# Tuning a helical minibinder against ZapA

The starting design is an 83-residue minibinder whose two helices lie against the bacterial cell division protein ZapA.

Target sequence: MGQVTVRVNGYNHTIGCRDGEEQHVLHLVSQIEDKVRLIRAMGGQFSEARMLLHVALLLADELGDLRAEMERMRSGAPASAAAPAAPAAPAQSPDPQLAERLARIAERIENIAQTLDRP

Starting binder sequence: MKKGGGKKGKKREKRKKEMKKKYLFAARDYYSVAKYYKKNIKKMEKKYKKKGLKEEFEKLQDKYLLLFLAFRRLKRKFKRFMQ

The binder's first helix runs mainly along the target's C-terminal helix, from about L98 to L116. Its second helix touches that stretch too, and also meets target L38, M42 and a series of mostly charged residues from R50 to D65. All structures and effects described here are computed predictions, plausible but untested by experiment.

Each mutant is made from the current lead, the best design so far, and compared with it. Substitutions are always in the binder, and carry forward only when a mutant becomes the lead.

## The target's glycine loop and charged surface

With I to Y at position 41, the binder is predicted to bind about as tightly as the starting design, which remains the lead. The isoleucine only grazes target G43, whereas the tyrosine rests against G43 and G44. Glycines offer a ring little to grip, which may be why the added contact brings no clear benefit.

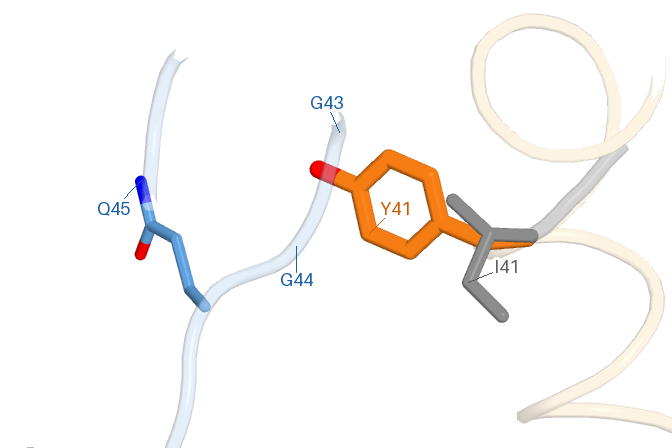
I to Y at position 41 near target G43, G44 and Q45, with the old side chain in gray, the new one in orange and target residues in blue. The close-ups each come from a single predicted structure, whose polar contacts are dashed; the description keeps to bonds found in a majority of the models.

The substitution E to N at position 58 is predicted to be affinity-enhancing, and this mutant becomes the current lead. The glutamate forms a salt bridge with target R50. The asparagine gives that up but stays against R50 and gains a hydrogen bond to it involving backbone, while binder R72 picks up a salt bridge to target D61. A well-placed neutral group may suit this spot better than a charge, particularly as binder D62 already pairs with R50.

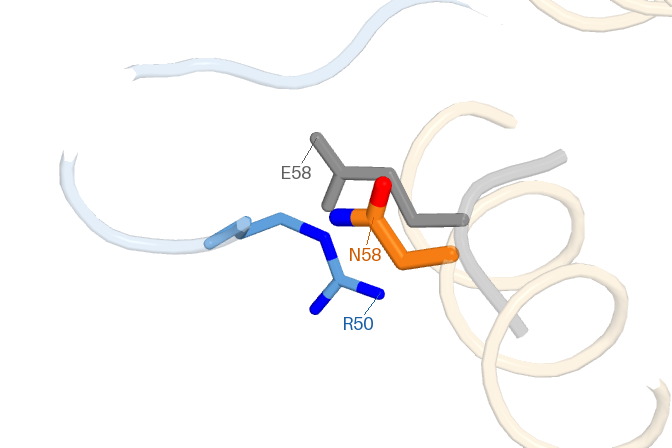
E to N at position 58, beside target R50.

The mutant with R to Y at position 72 is predicted to bind less avidly than the current lead. The arginine pairs with target D61 and E62. The tyrosine hydrogen-bonds to E62 and lies against target L38 and L58, but this apparently does not replace a positive charge next to two carboxylates.

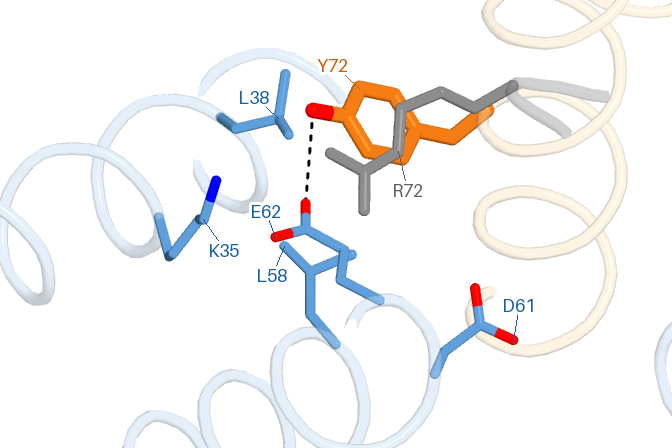
R to Y at position 72, with target K35, L38, L58, D61 and E62.

## Along the target's C-terminal helix

With F to E at position 25, predicted binding is about as tight as before, so the lead stays. The phenylalanine hardly reaches target R108. The glutamate forms a salt bridge with it, though binder A26 loses touch with the same arginine. Binder D29 already pairs with R108, so another acid may add little.

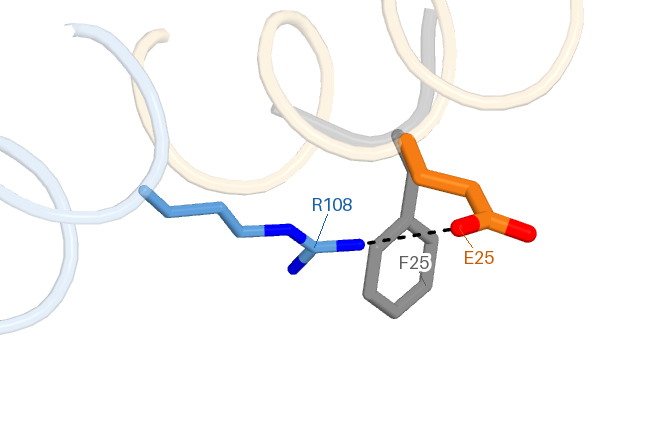
F to E at position 25, beside target R108.

Changing A to L at position 70 is computed to be affinity-reducing. The alanine only brushes target I109, while the leucine reaches target A106 and E110. Elsewhere, binder Y36 loses its hydrogen bond to target D95 and binder L65 leaves target L57. The extra bulk may nudge the helices out of their fit.

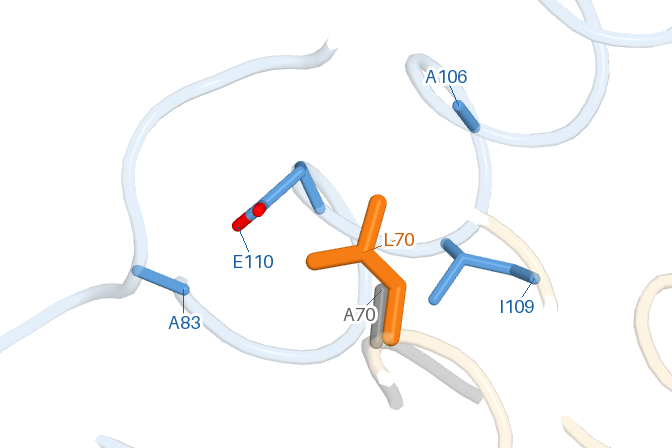
A to L at position 70, with target A83, A106, I109 and E110.

The mutant carrying L to S at position 60 is expected to bind more weakly than the current lead. The leucine sits against target L98 and A99, but the serine makes no lasting contact. A small polar side chain probably leaves this hydrophobic patch uncovered.

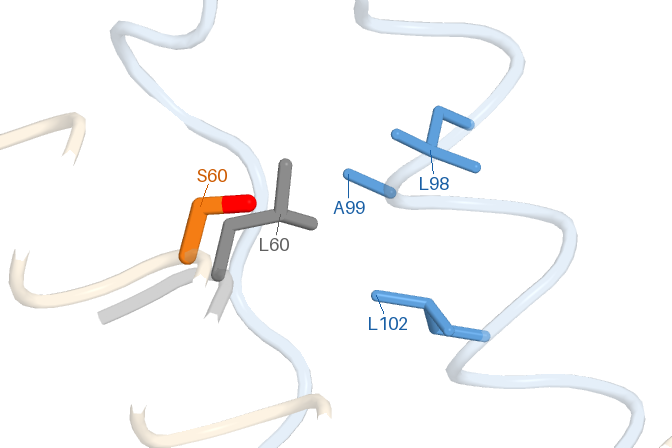
L to S at position 60, with target L98, A99 and L102.

## The interface margins and the surface around target L58

With I to E at position 41 and R to N at position 80, the binder is predicted to hold the target less tightly. The glutamate touches target G44 where the isoleucine skims G43. The asparagine escapes the like charge of target R72 but forfeits a salt bridge to target E69. That loss is a plausible cause, though neither substitution is tested alone.

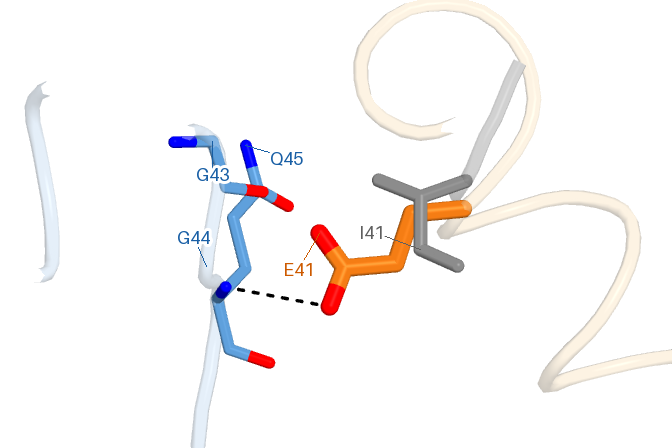
I to E at position 41, with target G43, G44 and Q45.

Together, R to M at position 15 and R to Y at position 72 are modelled as affinity-reducing. Binder R15 hydrogen-bonds to the backbone of target T115 and R118, which a methionine side chain cannot do. The tyrosine again trades salt bridges for contact with target L38 and L58, here hydrogen-bonding to target K35 and E62. Since it lowers predicted affinity by itself, the cost at position 15 is unclear.

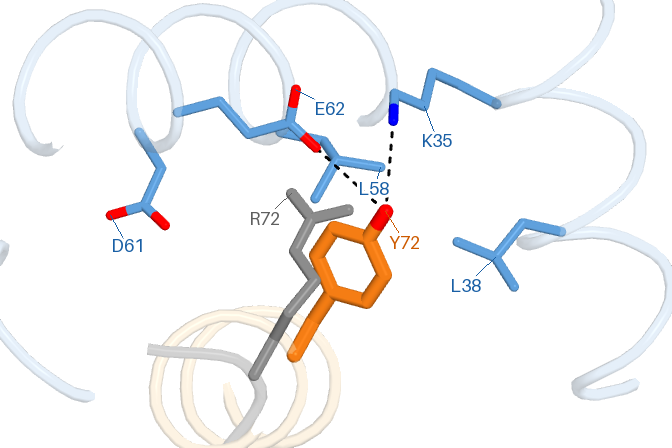
R to Y at position 72 in the double mutant, with target K35, L38, L58, D61 and E62.

The mutant combining N to V at position 58 with F to L at position 68 is expected to bind less avidly than the current lead. The valine loses the hydrogen bond to target R50 and scarcely meets that residue. The phenylalanine spans target L38, M42 and L58, whereas the smaller leucine reaches only M42. Either loss could contribute.

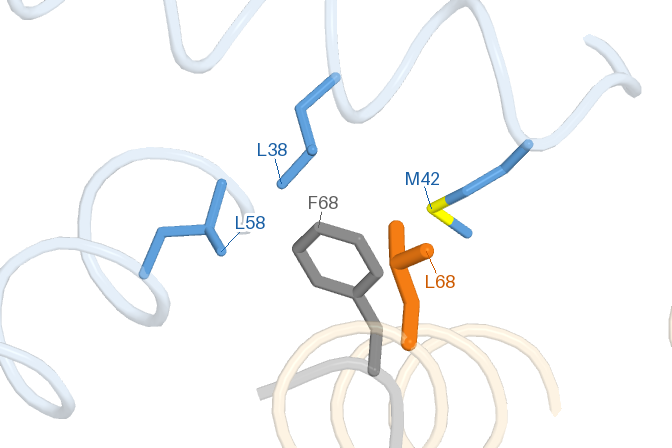
F to L at position 68, with target L38, M42 and L58.

With R to P at position 72, predicted binding is far weaker. The salt bridges to target D61 and E62 vanish with nothing in their place. Proline also lacks the backbone NH that a helix needs, so distortion may add to the damage.

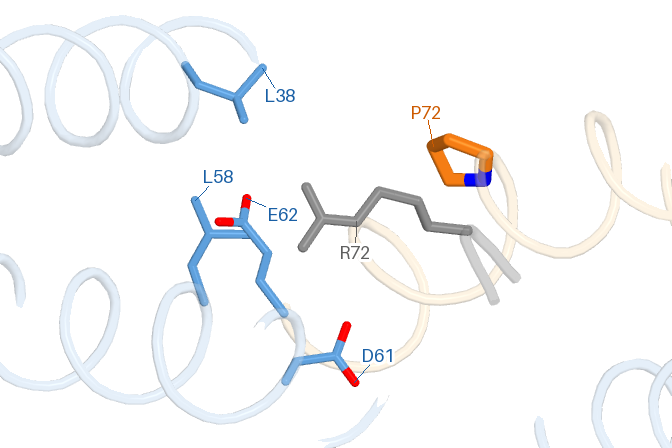
R to P at position 72, with target L38, L58, D61 and E62.

The pair D to Q at position 62 and R to F at position 72 is predicted to be strongly affinity-reducing. The aspartate forms a salt bridge with target R50 and a hydrogen bond with target H54, and the glutamine keeps neither. The phenylalanine lies against target L38, M42 and L58 but cannot pair with D61 or E62. Removing charge pairs at both sites probably explains the large drop, though their shares cannot be separated.

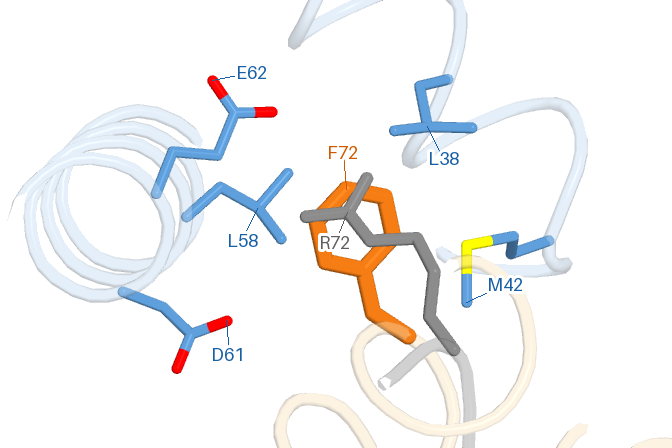
R to F at position 72, with target L38, M42, L58, D61 and E62.

The mutant with N to S at position 58 is predicted to bind less well than the current lead. Serine, like valine, makes only glancing contact with target R50 and misses the hydrogen bond. Removing the original negative charge is therefore unlikely to be the whole story: asparagine's reach and amide group seem to matter.

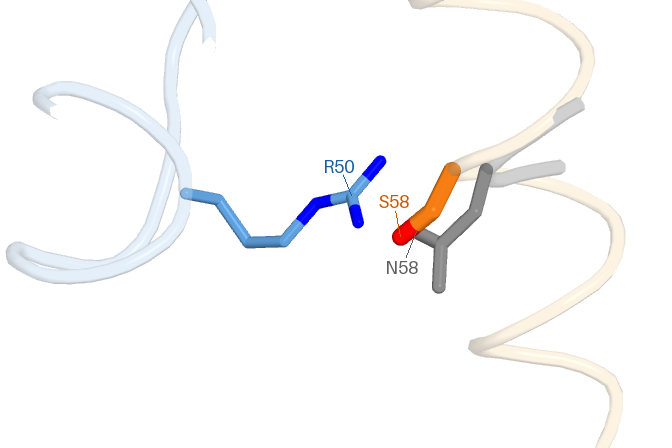
N to S at position 58, beside target R50.

## The binder's second helix

With F to V at position 78, the binder is predicted to bind less tightly. Both side chains only skim target L116, so direct contacts do not explain the result. Binder R15 does lose its hydrogen bond to the backbone of target T115, and valine's poor fit in helices may play a part.

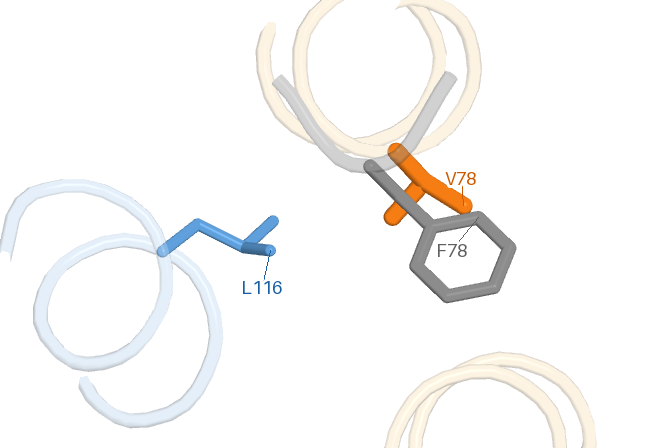
F to V at position 78, beside target L116.

Combining E to Q at position 56 with R to K at position 80 is computed to be affinity-reducing. The glutamine touches target P90, where the glutamate has no regular partner. The lysine, like the arginine, pairs with target E69 and sits near target R72. These contacts offer no clear explanation, although binder R72 loses its salt bridge to target D61.

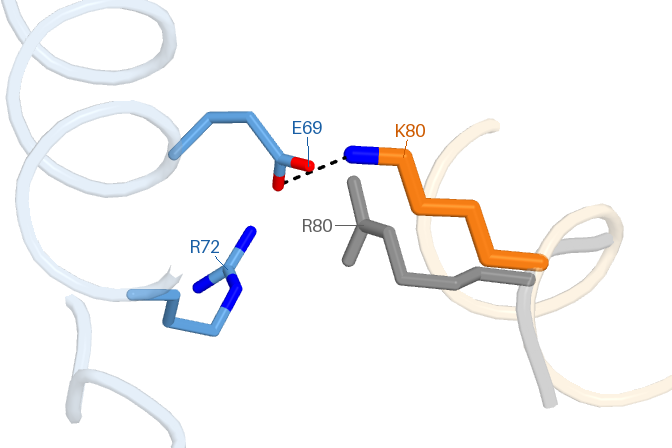
R to K at position 80, with target E69 and R72.

The mutant with L to K at position 67 is predicted to bind much less avidly than the current lead. The leucine nestles among target L102, I105 and A106. The lysine loses I105 and brings a charge into hydrophobic surroundings, where shedding its water is probably costly.

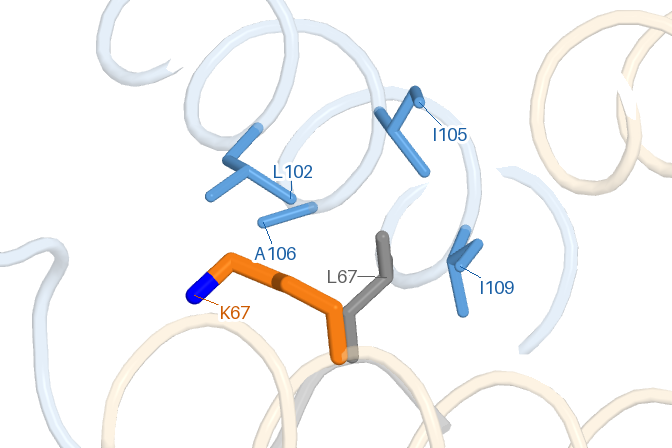
L to K at position 67, with target L102, I105, A106 and I109.

## The binder's first helix and its neighbours

With Y to L at position 23 and K to H at position 38, predicted binding is essentially unchanged, and the lead stays. Tyrosine and leucine both just graze target I112, and the histidine keeps the lysine's hydrogen bond to the backbone of target A41. The preserved contacts fit the flat result.

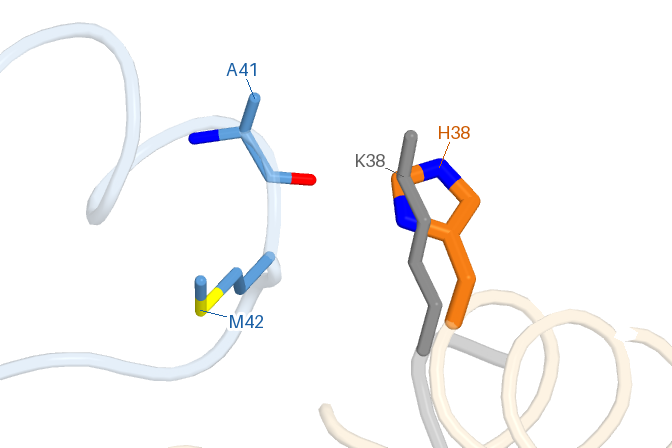
K to H at position 38, with target A41 and M42.

The pair F to Y at position 25 and E to L at position 45 is modelled as affinity-reducing. Either ring makes only faint contact with target R108, and the leucine loses the glutamate's light touch on target Q45. Such small contact changes leave the cause uncertain.

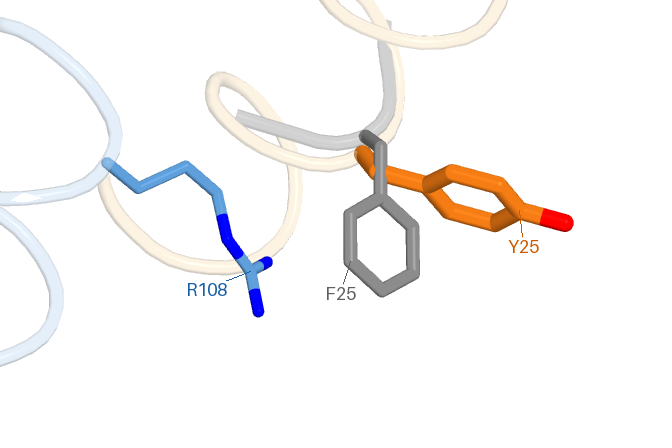
F to Y at position 25, beside target R108.

The mutant carrying K to V at position 38 and L to Q at position 69 is expected to bind far more weakly than the current lead. The valine exchanges a hydrogen bond to the backbone of target A41 for contact with target M42. The glutamine still touches target L58 and hydrogen-bonds to target H54, but loses the leucine's contact with target D61. Binder N58 also leaves target R50. A polar group may sit poorly against L58, though the valine could share responsibility.

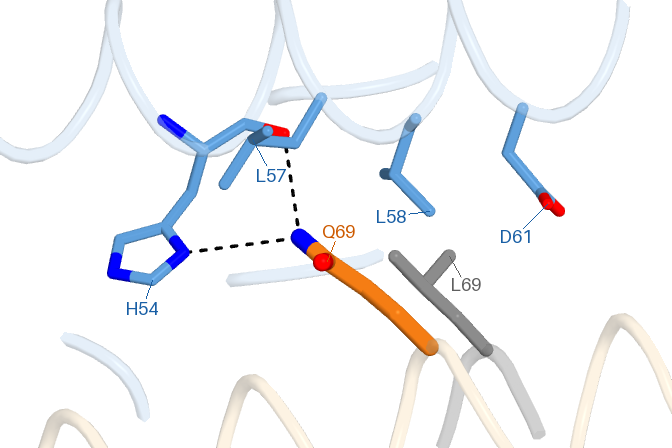
L to Q at position 69, with target H54, L57, L58 and D61.

With M to L at position 44 and E to Q at position 45, the binder is predicted to bind more tightly, and this mutant becomes the lead. The leucine keeps the methionine's contact with target D95 but not with target L98. The glutamine settles against target Q45 and hydrogen-bonds to its backbone, where the glutamate merely brushes it. That bond may help, but the glutamate makes a similar one in the mutant at positions 23 and 38 without a predicted gain, and neither new substitution is isolated.

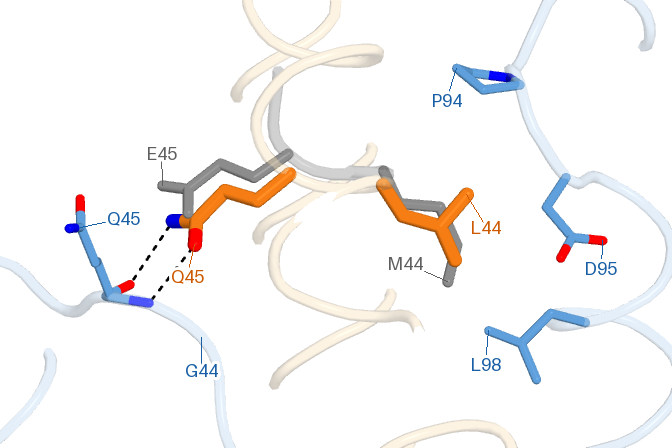
M to L at position 44 and E to Q at position 45, with target G44, Q45, P94, D95 and L98.

## The interface as a whole

The best design overall carries E to N at position 58, M to L at position 44 and E to Q at position 45. It is predicted to bind far better than the starting design, with a confidently modelled interface.

Final binder sequence: MKKGGGKKGKKREKRKKEMKKKYLFAARDYYSVAKYYKKNIKKLQKKYKKKGLKEEFNKLQDKYLLLFLAFRRLKRKFKRFMQ

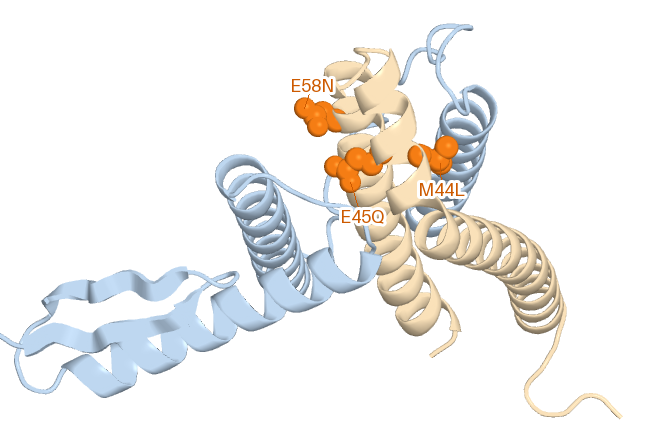
The final complex, with the target in pale blue, the binder in pale orange and side chains that differ from the start as orange spheres.

The predictions favor hydrophobic side chains against the target's C-terminal helix, especially binder L60 and L67, with a small alanine kept at position 70. They also support retaining binder F68 and L69 against the patch formed by target L38, M42 and L58, and L44 with Q45 beside target D95 and Q45, although that evidence comes from double mutants.

On the charged surface, the predictions favor arginine at binder position 72 facing target D61 and E62, and asparagine at position 58 beside target R50, probably supported by binder D62. Binder positions 23, 25, 38 and 41 tolerate some substitutions without predicted benefit. The changes to avoid are charged or small polar residues on the hydrophobic patches, proline within the second helix, valine in place of binder F78, and aromatic rings that add contact at the expense of binder R72's salt bridges.